# Shaping a minibinder against a VapC family toxin

The target is a VapC family toxin from a type II toxin-antitoxin system of an Elusimicrobiota bacterium. Its binding site is largely helical, mixing greasy and charged side chains, with some neighboring loops.

Target sequence: MTVYLESSALLRRLLGEAGTIDGWGDWRRCYTSEITVVESLRAFDRLRLQGKLEDAEVSLMRKSLKRALESIGLIALNPAVLNRASQAFPTVVGTLDAIHLASVLMYADKRKVQPVFLTHDVRLGIAAQALGLEVRGLARDVLH

Starting binder, 66 residues: MTLREAIREARVFLNTGMLTEEQKEELRALVREYRDSPDDPETVRKIKAKRERLYDEFFAQFFRRP

Computed backbone of the complex, before any changes:
Amino acid sequence: MTVYLESSALLRRLLGEAGTIDGWGDWRRCYTSEITVVESLRAFDRLRLQGKLEDAEVSLMRKSLKRALESIGLIALNPAVLNRASQAFPTVVGTLDAIHLASVLMYADKRKVQPVFLTHDVRLGIAAQALGLEVRGLARDVLH
Amino acid sequence: MTLREAIREARVFLNTGMLTEEQKEELRALVREYRDSPDDPETVRKIKAKRERLYDEFFAQFFRRP
């Protein structure tokens, strides 16, 4: 099984929040966008500024992200991905959501695979489902 | 690394969600045992080694090997 690991799913696991993906790590191949690295680092900085992470905790989270990325393939944020992210989607999506969807769709087409899209973001997950992707991480009980 | 630094790093790690409650107690017990000890390399090594083993166990769960 190949998975696409979207930022919300990765961050929930690294930060140790409740309701991570069931069966975490039960895949052969794991991919994400290069933008996920930026999103993760921005999230750690935001949490620091909000007083939710001390400097030492941010340092540990950055080390942990680097360690996790040793086992995750990065899909390049290149002009082809950006062009696809600029095109129409079946539902309303923001720019970062569009980049994730473009990345996974182009990877799936190029590699002739059907990755499972892992996300906790409900709006993004609905858009991924509308594009024909299997989605995991959208559980109503997890959101409660 | 000093003992004080090793204990601080262990406490930072304890505040994450990377550990089970059992693993947290293992590391807490080690910190309690040595927090008032002299700053010596063997004590530092013990705390650091425990922390690194638990950290490695967390990342061993990122992928299932076939």

All structures and outcomes here are predicted by computer, with none measured in a laboratory. Every replacement is made in the binder, and each design is compared with the best so far, the incumbent.

## 1. Position 56

What comes of glutamate in place of Asp56, which forms a salt bridge with target Arg67? The design ranks about level, and the incumbent stays. Glutamate makes the same bridge, so its extra length apparently adds nothing.

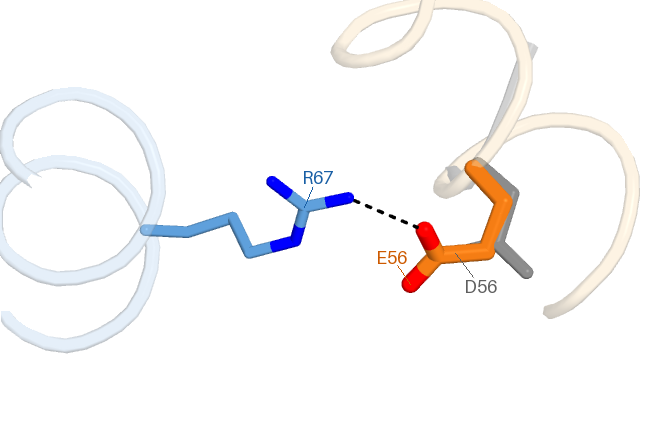
Glutamate in place of Asp56 beside target Arg67, with the old side chain gray, the new one orange and target residues blue. Only one of the repeated predictions is pictured each time, with dashes for its possible hydrogen bonds; a bond that most other predictions lack is treated as absent in the text.

## 2. Positions 16 and 18

Thr16 rests against target Met61, while Met18 grazes target Leu14, Met61 and Ser64. What happens with serine in place of Thr16 and aspartate in place of Met18? The design ranks far lower, with no reliable docking predicted. Both replacements remove nonpolar surface near greasy target residues, but their effects cannot be separated.

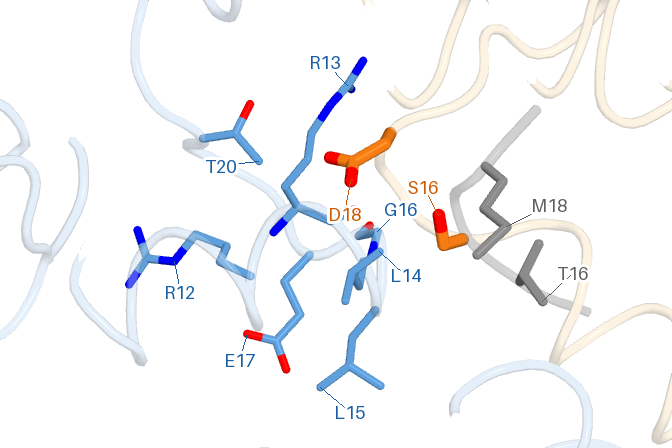
Serine at 16 and aspartate at 18, laid onto the earlier design's pose, near target Arg13, Leu14 and Leu15.

## 3. Position 58

Phe58 lies against target Arg13. How does threonine fare in its place? This design ranks far higher and becomes the incumbent.

Threonine only brushes Arg13, and binder Phe59 loses target Leu14. However, binder Asn15 now hydrogen-bonds to target Glu57, Thr16 touches that glutamate, and the Met18 backbone bonds to target Arg13. Removing the bulky ring may let the binder settle more favorably.

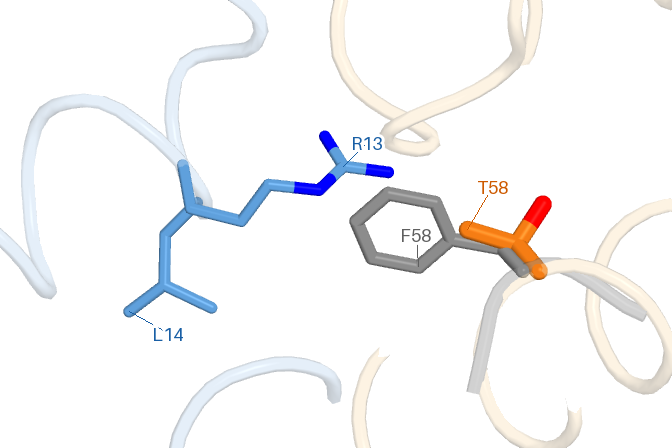
Threonine in place of Phe58, with target Arg13 and Leu14.

## 4. Position 62

Phe62 contacts target Arg13 and Trp24, and its backbone hydrogen-bonds to Trp24. What does valine do in its place? The ranking falls far lower, and the binder's placement becomes uncertain. Valine is probably too short to cover the surface that the ring does.

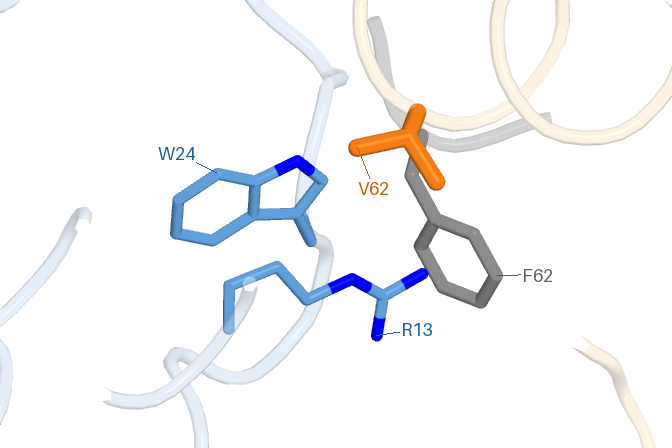
Valine in place of Phe62, with target Arg13 and Trp24.

## 5. Position 56

With Thr58 present, what comes of glutamate in place of Asp56, still paired with target Arg67? The design ranks lower. The salt bridge survives, so the contacts do not explain the drop. A replacement that is neutral in one background can cost something in another.

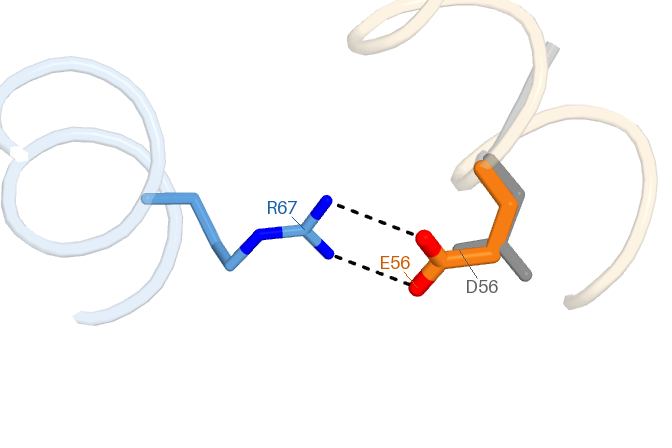
Glutamate in place of Asp56, beside target Arg67.

## 6. Position 18

Met18, in a binder loop, touches target Arg13 and Leu14 and bonds to Arg13 through its backbone. How does tyrosine fare in its place? It ranks far lower and yields no dependable arrangement. A broad, rigid ring may fit poorly where a flexible chain can adapt.

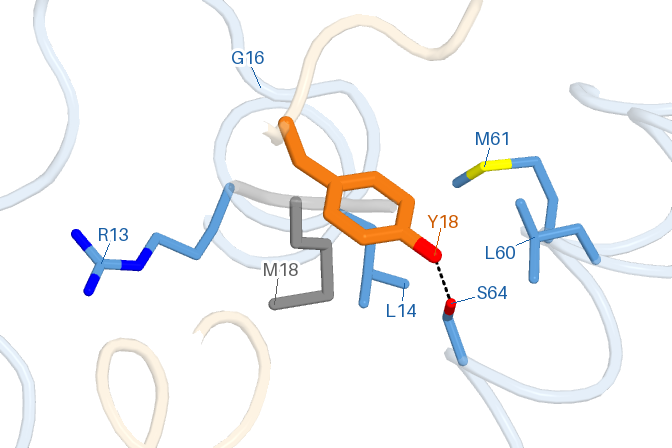
Tyrosine in place of Met18, near target Arg13, Leu14 and Met61.

## 7. Position 64

Arg64, in the binder's tail, touches target Gly25, pairs with target Asp26 and makes a backbone hydrogen bond to target Ser71. What follows from glutamine in its place? The design ranks far lower, its docking unresolved. Glutamine can hydrogen-bond but lacks the positive charge that presumably suits Asp26.

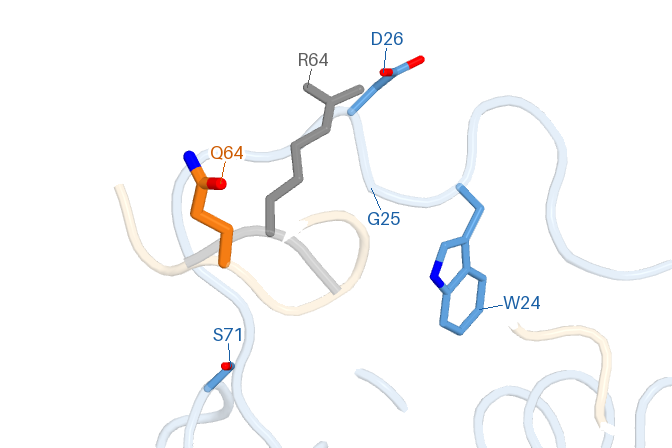
Glutamine in place of Arg64, with target Gly25, Asp26 and Ser71.

## 8. Position 64

And serine in place of Arg64, the partner of target Asp26? This design also ranks far lower, without a trustworthy placement. Losing both charge and reach is a plausible cause.

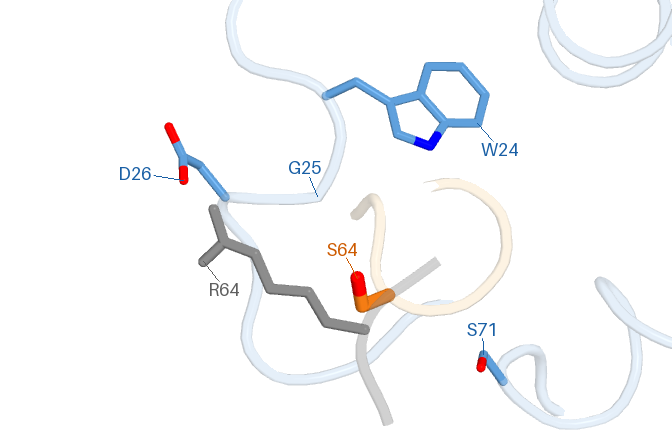
Serine in place of Arg64, laid onto the earlier design's pose, near target Gly25, Asp26 and Ser71.

## 9. Positions 16 and 60

Thr16 touches target Glu57 and Met61, whereas Ala60 has no lasting target contact. What about valine in place of Thr16 together with arginine in place of Ala60? The pair ranks higher, and both enter the incumbent.

Val16 keeps the old contacts and adds target Leu60, while Arg60 finds no steady partner. Binder Phe63 gains target Leu14, and Met18 loses its backbone bond. Trading a hydroxyl for a methyl plausibly suits this greasy patch, though neither replacement can be credited alone.

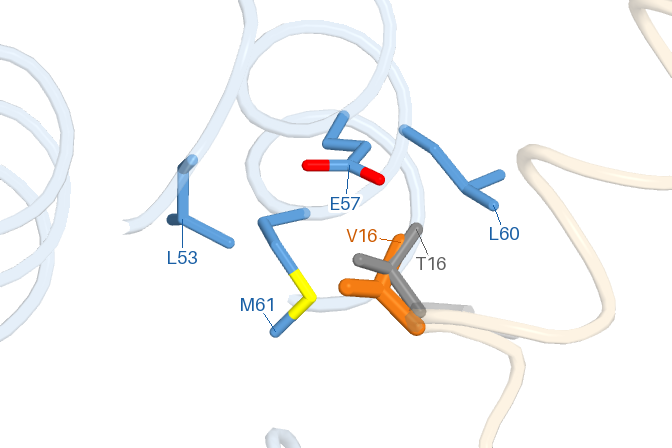
Valine in place of Thr16, with target Glu57, Leu60 and Met61.

## 10. Position 63

Phe63 nestles among target Leu10, Arg13, Leu14, Trp24, Ala68 and Ile72. How does methionine do in its place? It ranks lower.

Methionine merely skims target Ser71, while binder Phe62 gains target Ala68 but loses its bond to Trp24. Being nonpolar seems insufficient here, and the pocket probably favors the ring's shape.

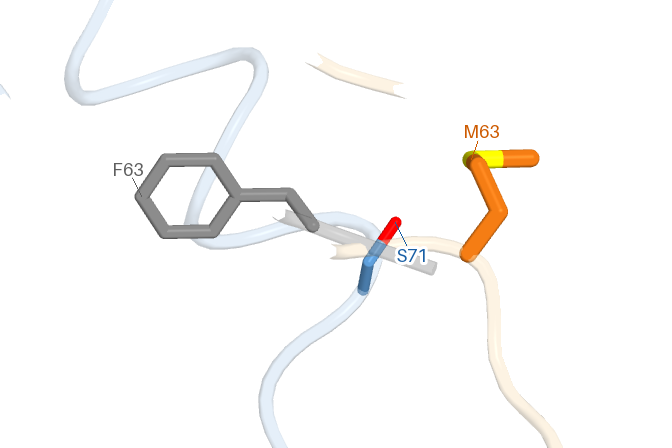
Methionine in place of Phe63 near target Ser71, with the old binder laid onto the new pose.

## 11. Positions 12 and 18

Val12 meets target Ala56, Glu57 and Leu60, and Met18 meets target Arg13 and Leu14. What results from alanine in place of Val12 plus tyrosine in place of Met18? The design ranks far lower, and no convincing complex emerges. Tyrosine alone did as much in design 6, so alanine's share is unknown.

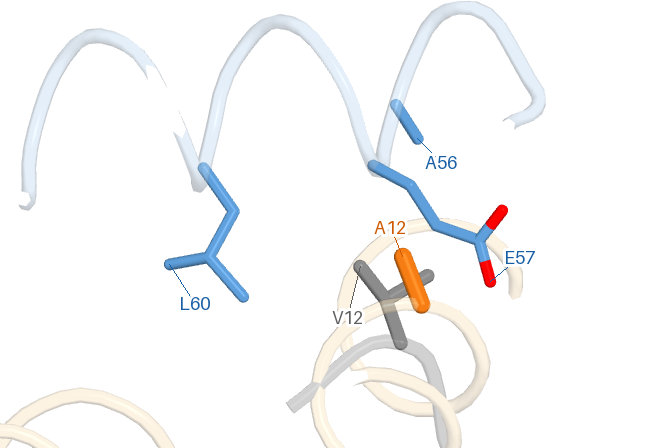
Alanine in place of Val12, with target Ala56, Glu57 and Leu60.

## 12. Position 15

Asn15 hydrogen-bonds to target Glu57. What does lysine do in its place? The design ranks higher and takes over as incumbent.

Lysine lies along Glu57, forms a salt bridge with it and hydrogen-bonds to the backbone of target Lys52. Its length and positive charge likely let it engage both.

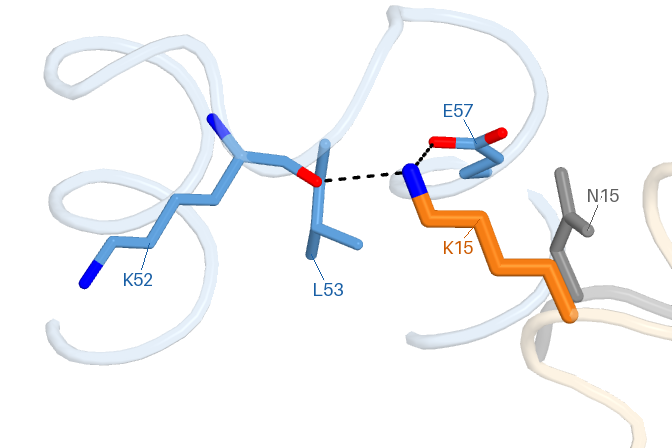
Lysine in place of Asn15, with target Lys52, Leu53 and Glu57.

## 13. Position 65

Arg65 forms a salt bridge with target Glu70. What if proline takes its place? The ranking is essentially unchanged, and the incumbent stays. Proline just grazes target Ser71, and binder Arg64 loses a hydrogen bond to the backbone of target Gly25. The bridge, near the binder's end, seems dispensable.

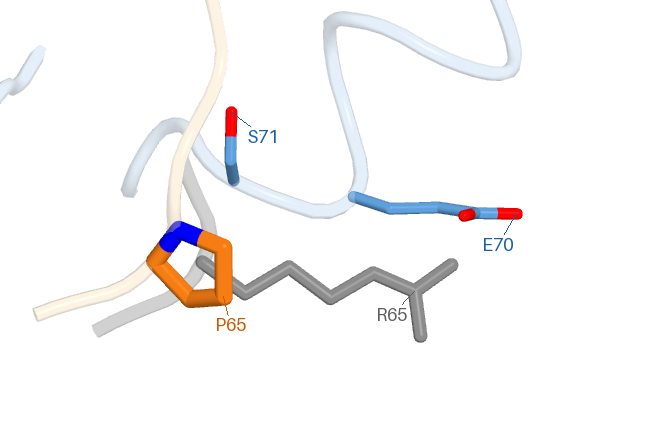
Proline in place of Arg65, with target Glu70 and Ser71.

## 14. Position 18

With Lys15 present, how does tyrosine fare in place of Met18, which lies against target Arg13 and Leu14? Once more it ranks far lower. Tyrosine touches both residues this time, so the contacts alone give no explanation, though an awkward fit remains plausible.

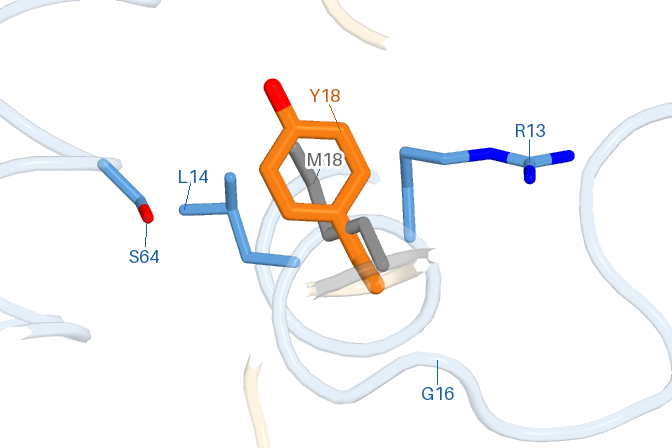
Tyrosine in place of Met18, with target Arg13 and Leu14.

## 15. Position 62

What comes of methionine in place of Phe62, the ring against target Arg13 and Trp24? The design ranks lower.

Methionine keeps both contacts and the backbone bond. Yet binder Met18 loses target Arg13, and Phe63 slips from target Leu10 and Arg13 toward Ser71. The ring may help seat its neighbors, a job that methionine does imperfectly and valine worse.

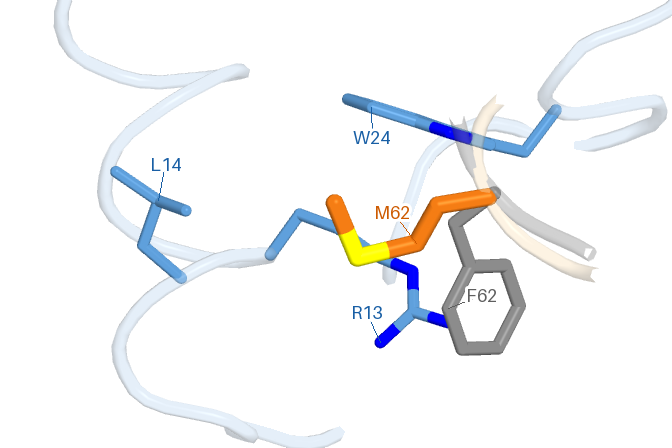
Methionine in place of Phe62, with target Arg13, Leu14 and Trp24.

## 16. Position 63

Phe63 occupies the target pocket lined by Leu10, Leu14, Trp24 and Ile72. What happens with tyrosine in its place? The design ranks far lower.

Tyrosine reaches only target Ala68 and Ser71, although binder Tyr55 gains target Arg67. The added hydroxyl probably keeps the ring out of a snug, oily pocket.

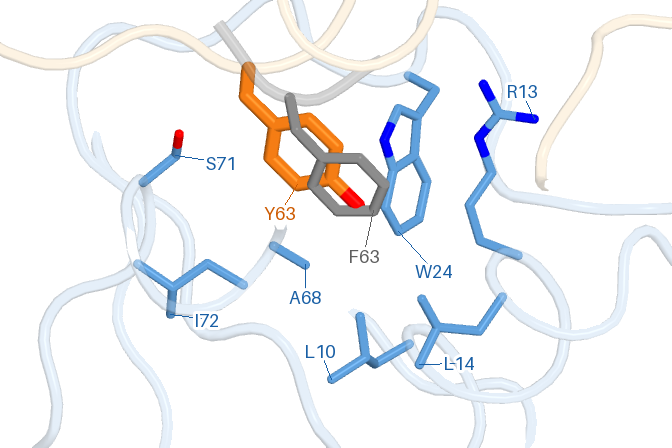
Tyrosine in place of Phe63, with target Leu10, Leu14, Trp24, Ala68, Ser71 and Ile72.

## 17. Position 59

Phe59 spans target Ser64, Arg67 and Ala68. How does leucine do in its place? It ranks far lower. Only the Arg67 contact remains, suggesting that a smaller side chain cannot cover this stretch of helix.

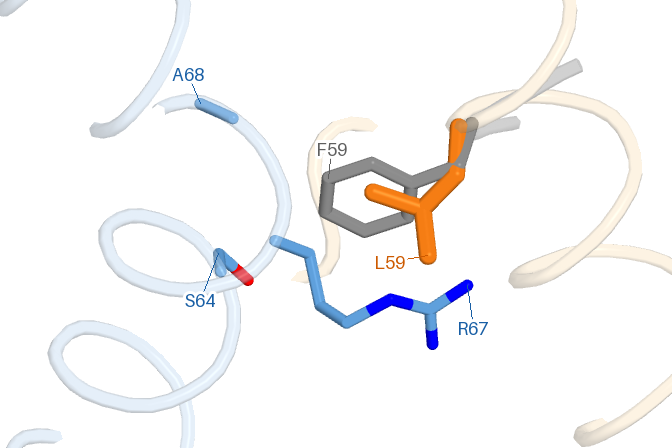
Leucine in place of Phe59, with target Ser64, Arg67 and Ala68.

## What this target wants

The best overall is design 12, which carries Lys15, Val16, Thr58 and Arg60. It ranks far higher than the start, and its interface is modelled with confidence.

Final binder: MTLREAIREARVFLKVGMLTEEQKEELRALVREYRDSPDDPETVRKIKAKRERLYDETFRQFFRRP

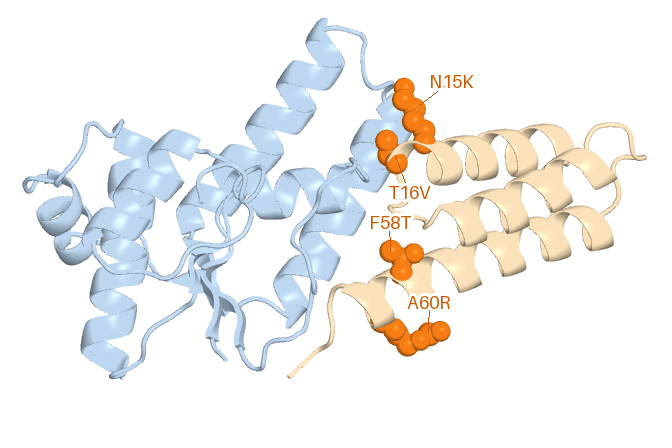
The final complex, with the target pale blue, the binder pale orange and side chains that differ from the start as orange spheres.

The predictions favor three binder phenylalanines: Phe59 across target Ser64, Arg67 and Ala68, Phe62 against target Arg13 and Trp24, and Phe63 in the hydrophobic pocket. Binder Val12, Phe13, Val16 and Tyr55 gather around target Leu60, though none was tested alone. Flexible Met18 suits target Arg13 and Leu14.

Among charged residues, the predictions favor binder Lys15 facing target Glu57, Asp56 facing target Arg67, and Arg64 beside the target's Gly25 loop, although its bridge to Asp26 is absent from the final model. Arg65 appears less important.

They count against phenylalanine rather than threonine at binder position 58, tyrosine at 18 or 63, neutral polar residues at 64, and giving up the ring at 59, 62 or 63.